# Substitutions in a minibinder against a staphylococcal pyridoxamine 5'-phosphate oxidase-like protein

The starting design was a 91-residue minibinder that lay against its target through two helices and a C-terminal tail. The target was a Staphylococcus protein containing a pyridoxamine 5'-phosphate oxidase N-terminal domain.

Target sequence: MNLPKEIIELLNGQDLEDKKHLVMMLQSITAEGYPHTAMVSVGEIVAIDSDNIRIALWPDTQTAQRLVETGKGSLVIVYAKKIYYIELDLSVLPSLNNEIYCRLRFEASVKTVKEDNAKYAEIISGISIQLYDAENVVERWKVTVKELLDA

Starting design: GEEEARRLYREAVRRAEADPNPAVKRDLKRLLESEPETFLQAAMALVAIAQKSEDEEFRRVAKRFYRVARRISRAANGRSEDDDFDFLRGQ

The two are predicted to dock like this:
Amino acid sequence: MNLPKEIIELLNGQDLEDKKHLVMMLQSITAEGYPHTAMVSVGEIVAIDSDNIRIALWPDTQTAQRLVETGKGSLVIVYAKKIYYIELDLSVLPSLNNEIYCRLRFEASVKTVKEDNAKYAEIISGISIQLYDAENVVERWKVTVKELLDA
Amino acid sequence: GEEEARRLYREAVRRAEADPNPAVKRDLKRLLESEPETFLQAAMALVAIAQKSEDEEFRRVAKRFYRVARRISRAANGRSEDDDFDFLRGQ
């Protein structure tokens, strides 16, 4: 299954300042069988090509643990008035010797991509945020993206 | 706690040492040379190493070690299970 071009461009690791307000959902399954949802940003996810994504998470989060344990996750992305559901098979990437922020990094194979719309409604926005210290966050994101690309 | 983490670490290392895949042995050597400072750092590496192994028990031990190491890391950083809601934690 192939990522749409607009999602590849969104997740290309570029123009992070212009994309800093966008929030995506990364979903995993708890041991109890309930969905667990993390809110993630463009500084944590990079599309390598139409079939492959890399994701960096703080290693002590519940999402990181669930992805390690199950090897499965889903992205939900509201972007450009559309919603995308992306199912992933994930595995852990080796640690980098010189990493600054000690992230757990995953490679993710895109298994399915679904785009959805309602006949009686139009999506006008997704979740949007304003960063309190945007400059420092975006600088950290640049490092994380570089580390994801260096895998 | 830490006693269980040490037991799981030793078991994972033993399985990696015995693994027939030379990539597993090479990566284990790199891990040991890096002298990880925390159980979580070691666990992250061992999970990645175990994915190269056909030994299902090695993979299970590595995942269990990661789970224990994660809990130790959170306790050391003053984090509780109430912090498991992952709103923008990648900041």

The binder's helix 3 covered the target's Pro59, Val92 and Leu104. Helix 4 faced the target stretch from Pro59 to Glu69, and the tail ran beside the strand carrying target His36 to Val40. Each mutant was compared with the working design, the best one up to that point. Nothing was measured experimentally: all structures and binding effects were computational predictions.

## 1. Q51F

The predicted effect of Q51F, in helix 3, was negative. The binder's Gln51 had rested against target Ser91 and Val92 and hydrogen-bonded to the Val92 backbone. Phenylalanine kept the packing but could not form that bond, which probably explained the setback.

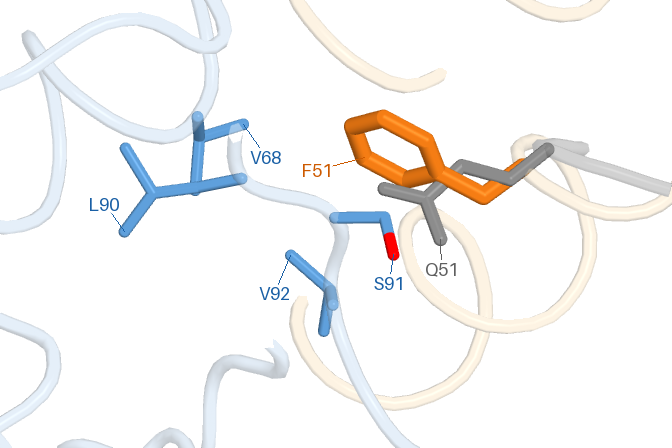
Q51F beside target Ser91 and Val92, with the old side chain gray, the new one orange and target residues blue. Dashes in these pictures mark polar contacts in a single prediction; only those that persist from model to model count as bonds in the text.

## 2. R70E

R70E, in helix 4, had a negative predicted effect. Arginine had hydrogen-bonded to the backbone of target Asp60 and Thr61, and to Gln65. Glutamate only lay against Asp60, suggesting that an acid was a poor replacement for a long hydrogen-bond donor here.

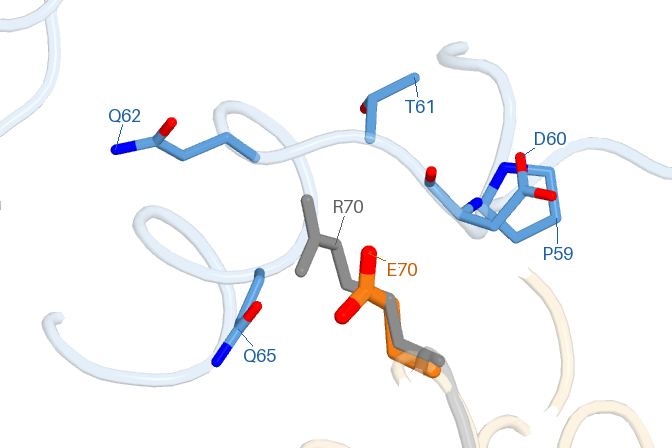
R70E with target Asp60, Thr61 and Gln65.

## 3. R67Q

For R67Q, the predicted effect was neutral. The helix 4 arginine had formed a salt bridge with target Glu69, whereas glutamine only grazed Gln65 and Glu69. The charge pair apparently contributed little, and the working design kept Arg67.

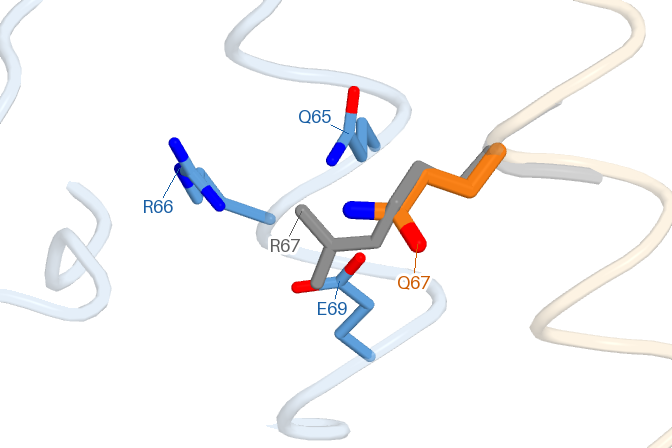
R67Q near target Gln65 and Glu69.

## 4. V47G

V47G had a strongly negative predicted effect. The helix 3 valine had nestled against target Val68 and Val92, and the mutant could not be placed reliably on the target. Glycine likely emptied a hydrophobic contact and may also have loosened the helix.

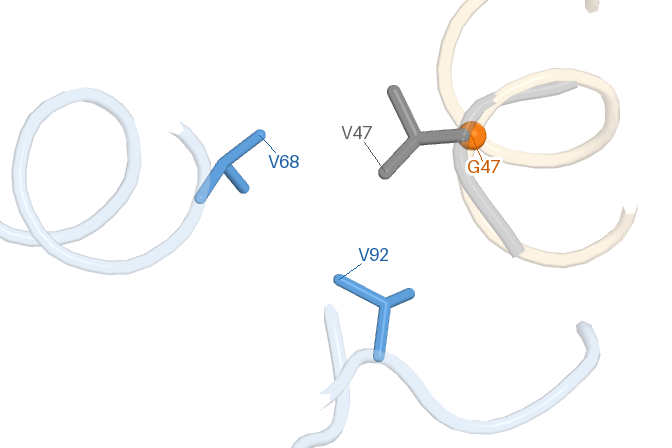
V47G laid onto the earlier design's pose, with target Val68 and Val92.

## 5. R74D

With R74D, the predicted effect was negative. The helix 4 arginine had lain against target Asp60 and hydrogen-bonded to its backbone. Aspartate gave up both interactions and put like charges close together. A new salt bridge from binder Arg89 to Asp60 evidently did not compensate.

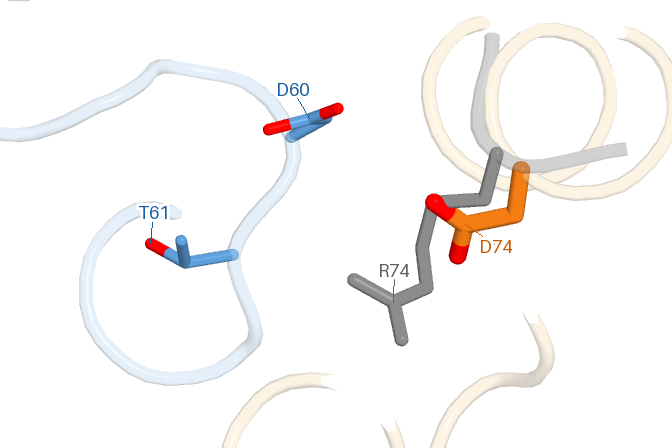
R74D beside target Asp60 and Thr61.

## 6. R74G

The predicted effect of R74G was negative as well. Glycine made no lasting contact where arginine had held target Asp60. Since glycine carries no charge, repulsion could not explain both results at this position; losing the arginine was the likelier common cause.

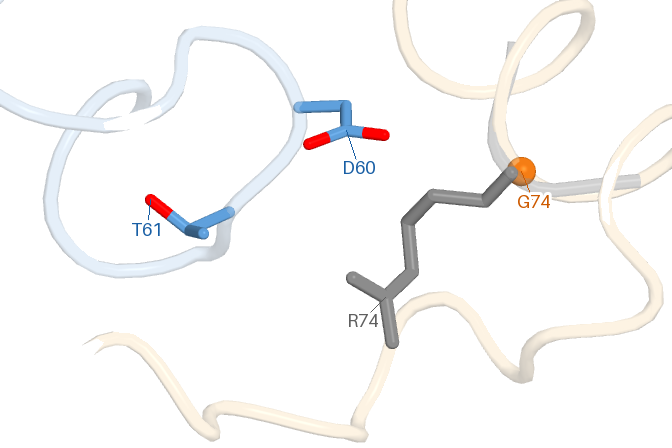
R74G beside target Asp60 and Thr61.

## 7. Q51L

Q51L gave a negative predicted effect. Leucine, close to glutamine in size, still met target Ser91 and Val92 but lacked the hydrogen bond to the Val92 backbone. Together with the phenylalanine mutant, this pointed to the amide mattering more than bulk.

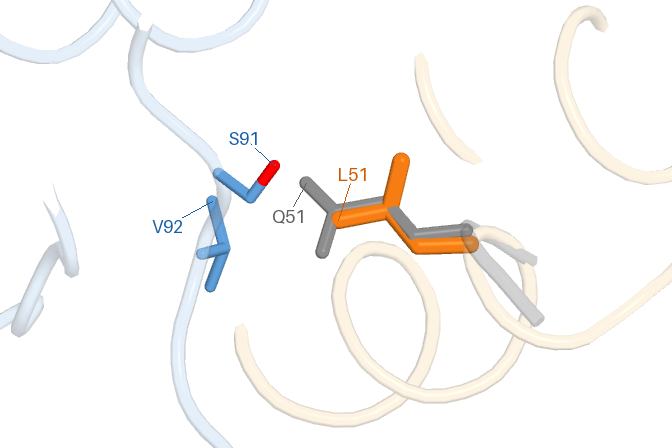
Q51L against target Ser91 and Val92.

## 8. A48H

The predicted effect of A48H, in helix 3, was positive. Alanine had simply touched target Val92. Histidine hydrogen-bonded to that residue's backbone and reached on to target Leu93 and Pro94, so its polar ring seemed to suit both the backbone and the nonpolar loop beyond. This mutant became the working design.

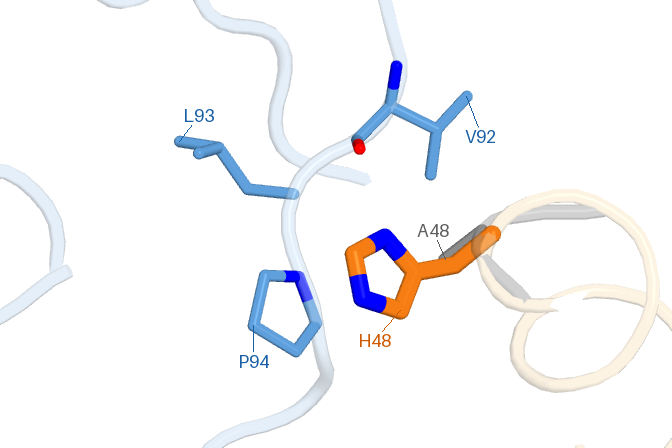
A48H with target Val92, Leu93 and Pro94.

## 9. K63S

K63S, in helix 4, had a negative predicted effect. Lysine had lain along target Glu69 and hydrogen-bonded to its backbone. Serine only brushed Val68 and Glu69, and was probably too short to take over that role.

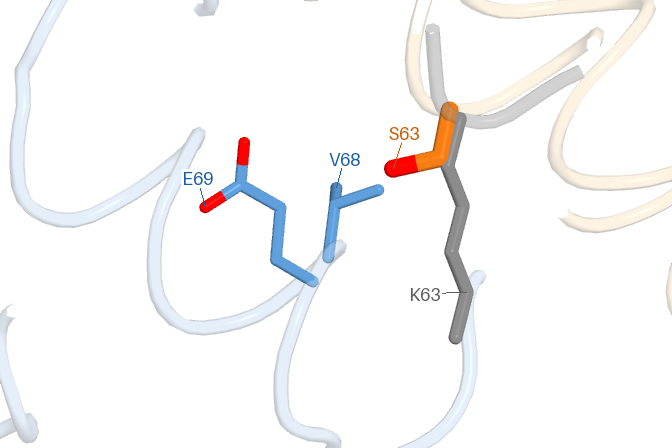
K63S near target Val68 and Glu69.

## 10. F87L

In the tail, F87L was neutral in its predicted effect. Phenylalanine and leucine both leaned on target Met39, so an aromatic ring seemed unnecessary for that contact. The working design retained Phe87.

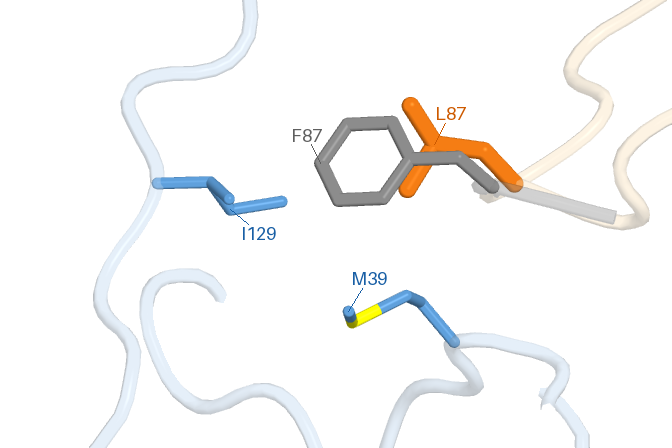
F87L with target Met39 and Ile129.

## 11. G90Y

For G90Y, near the tail's end, the predicted effect was positive. Glycine had made a backbone hydrogen bond to target Arg140; tyrosine instead settled against target Trp58, while binder Asp86 lost touch with target Ala38. Contact between the aromatic rings may have helped, as may a less flexible tail. The substitution joined His48 in the working design.

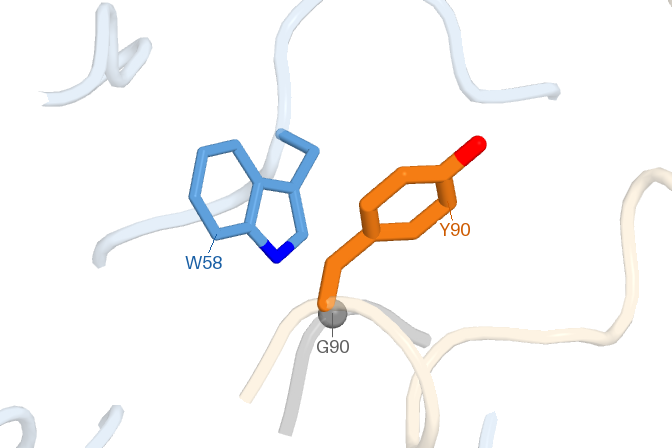
G90Y beside target Trp58.

## 12. F85H

F85H left the prediction essentially unchanged. Neither phenylalanine nor histidine made persistent contact with the target from this tail position, which was consistent with the neutral result. Phe85 stayed.

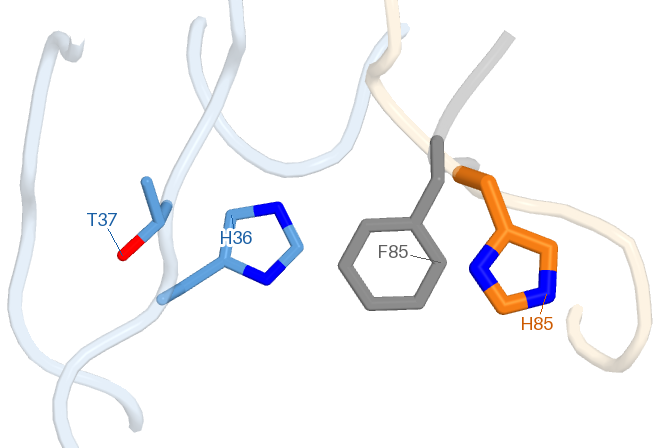
F85H near target His36 and Thr37.

## 13. Q51V

The predicted effect of Q51V was strongly negative. No trustworthy binding arrangement emerged once glutamine's contacts with target Ser91 and Val92 were disturbed. Like phenylalanine and leucine, valine had no side-chain donor for the Val92 backbone. Its short, branched shape, less favorable in helices, may explain why it fared worse than either.

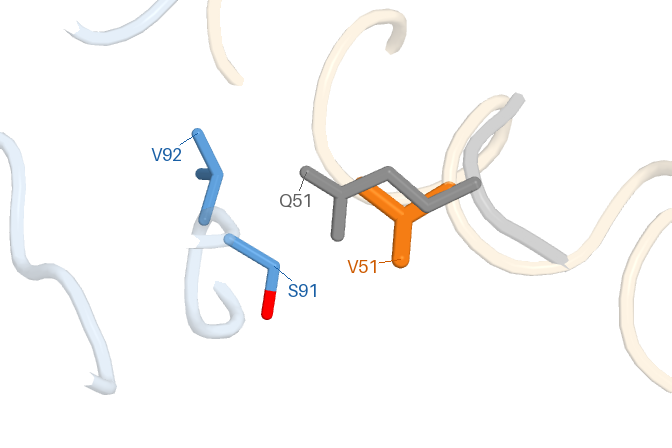
Q51V laid onto the earlier design's pose, with target Ser91 and Val92.

## 14. D86Q

D86Q had a positive predicted effect. Although engaged in the starting design, the tail's Asp86 had no stable target contact by this stage. Glutamine fitted against target Val40, Glu44 and Leu57, and its side chain hydrogen-bonded to Thr61 and the Trp58 backbone. Its own backbone bonded to target Met39 and Trp58. A longer, neutral amide probably suited a site containing both hydrophobic residues and an acid.

Elsewhere, binder Ser73 gained a hydrogen bond to target Asp60, and binder Asp84 met target Ala38. The substitution was carried forward.

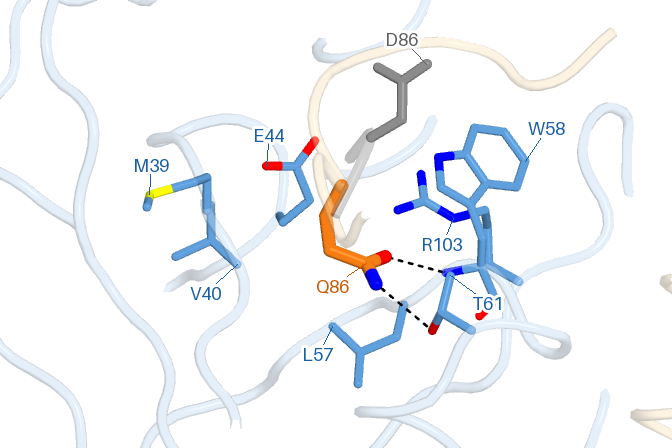
D86Q, with the old binder laid onto the new pose, among target Met39, Val40, Glu44, Leu57, Trp58 and Thr61.

## 15. Y66R

With Y66R, the predicted effect was strongly negative. The helix 4 tyrosine had sat against target Gln65, Val68 and Leu104 while hydrogen-bonding to the Pro59 backbone. The mutant had no dependable placement, plausibly because a flexible, charged side chain could not replace the ring in this partly hydrophobic site.

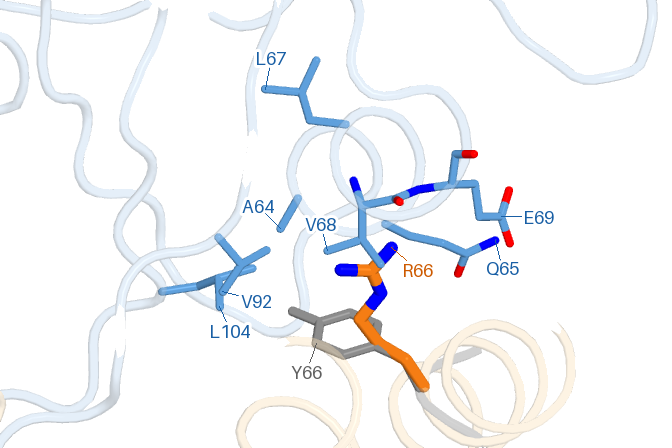
Y66R laid onto the earlier design's pose, with target Gln65, Val68 and Leu104.

## 16. D84R

The predicted effect of D84R, in the tail, was negative. Aspartate had hydrogen-bonded to target His36 and to the side chain and backbone of Thr63, and had touched Ala38. Arginine kept the His36 contact and the backbone pairing with target Met39, and added a bond to the Thr37 backbone. It lost Thr63 and Ala38, however, suggesting that a compact acceptor fitted better.

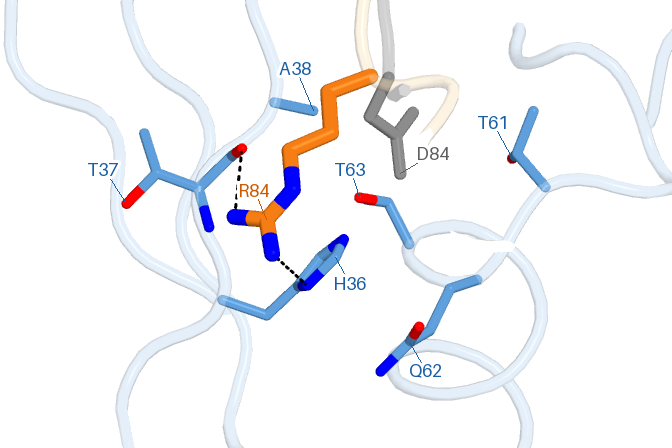
D84R with target His36, Thr37, Ala38 and Thr63.

## 17. R89L

R89L produced a strongly negative predicted effect. The tail arginine had only skimmed target Trp58 and Arg140, whereas leucine rested on Trp58 and made a backbone hydrogen bond to Arg140. These local contacts did not explain the result. The cost may have arisen earlier in the tail, where binder Asp84 lost target Ala38 and its backbone pairing with Met39, and binder Phe85 also left Met39.

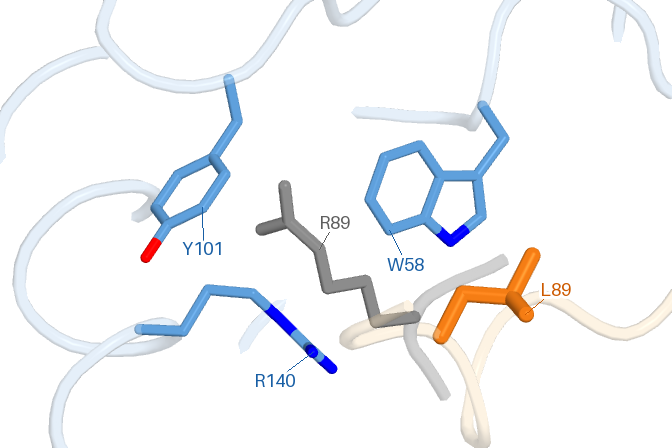
R89L near target Trp58 and Arg140.

## The final design

The best design carried A48H, G90Y and D86Q. Its predicted effect relative to the start was strongly positive, and its interface was modelled with confidence.

Final sequence: GEEEARRLYREAVRRAEADPNPAVKRDLKRLLESEPETFLQAAMALVHIAQKSEDEEFRRVAKRFYRVARRISRAANGRSEDDDFQFLRYQ

The tail sat differently from the start. Binder Asp84 and Gln86 paired with the backbone of target Met39, a role first held by Asp86 and Leu88. Binder Phe87 lay among target Val23, Met39, Val40, Ile129, Leu131 and Trp141. Binder Tyr90 was no longer among the contacting residues, so the lasting value of its Trp58 contact was uncertain.

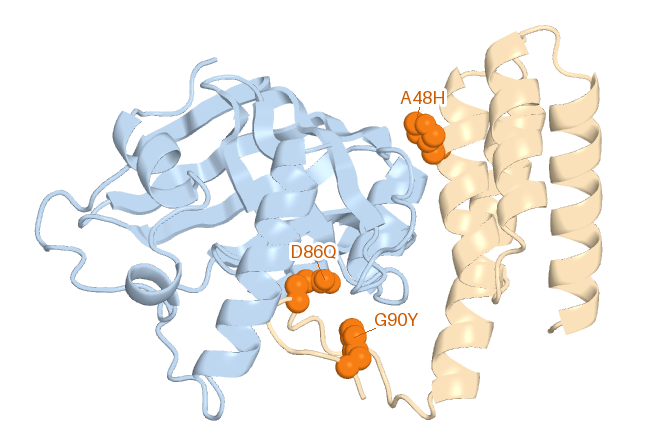
The final complex, with the target pale blue, the binder pale orange and the side chains that differ from the start as orange spheres.

## What the target wants from a binder

The predictions favored a hydrophobic center on the binder's helices, with Val47 against target Val68 and Val92, and Tyr66 against target Val68 and Leu104. Around it, they favored side chains able to hydrogen-bond to the target's backbone: binder His48 and Gln51 at Val92, Lys63 at Glu69, and Arg70 and Arg74 around Asp60. Glycine at binder position 47, arginine at 66, nonpolar residues at 51, and short or acidic replacements for those basic residues were all disfavored. The salt bridge from binder Arg67 appeared dispensable.

In the binder's tail, the predictions favored a compact acceptor at 84, a neutral amide at 86 and tyrosine over glycine at 90. Positions 85 and 87 tolerated the substitutions tried, but only before Gln86 was introduced. Arginine was preferred to leucine at 89, where added local contact came with lost pairing along the target's Met39 strand.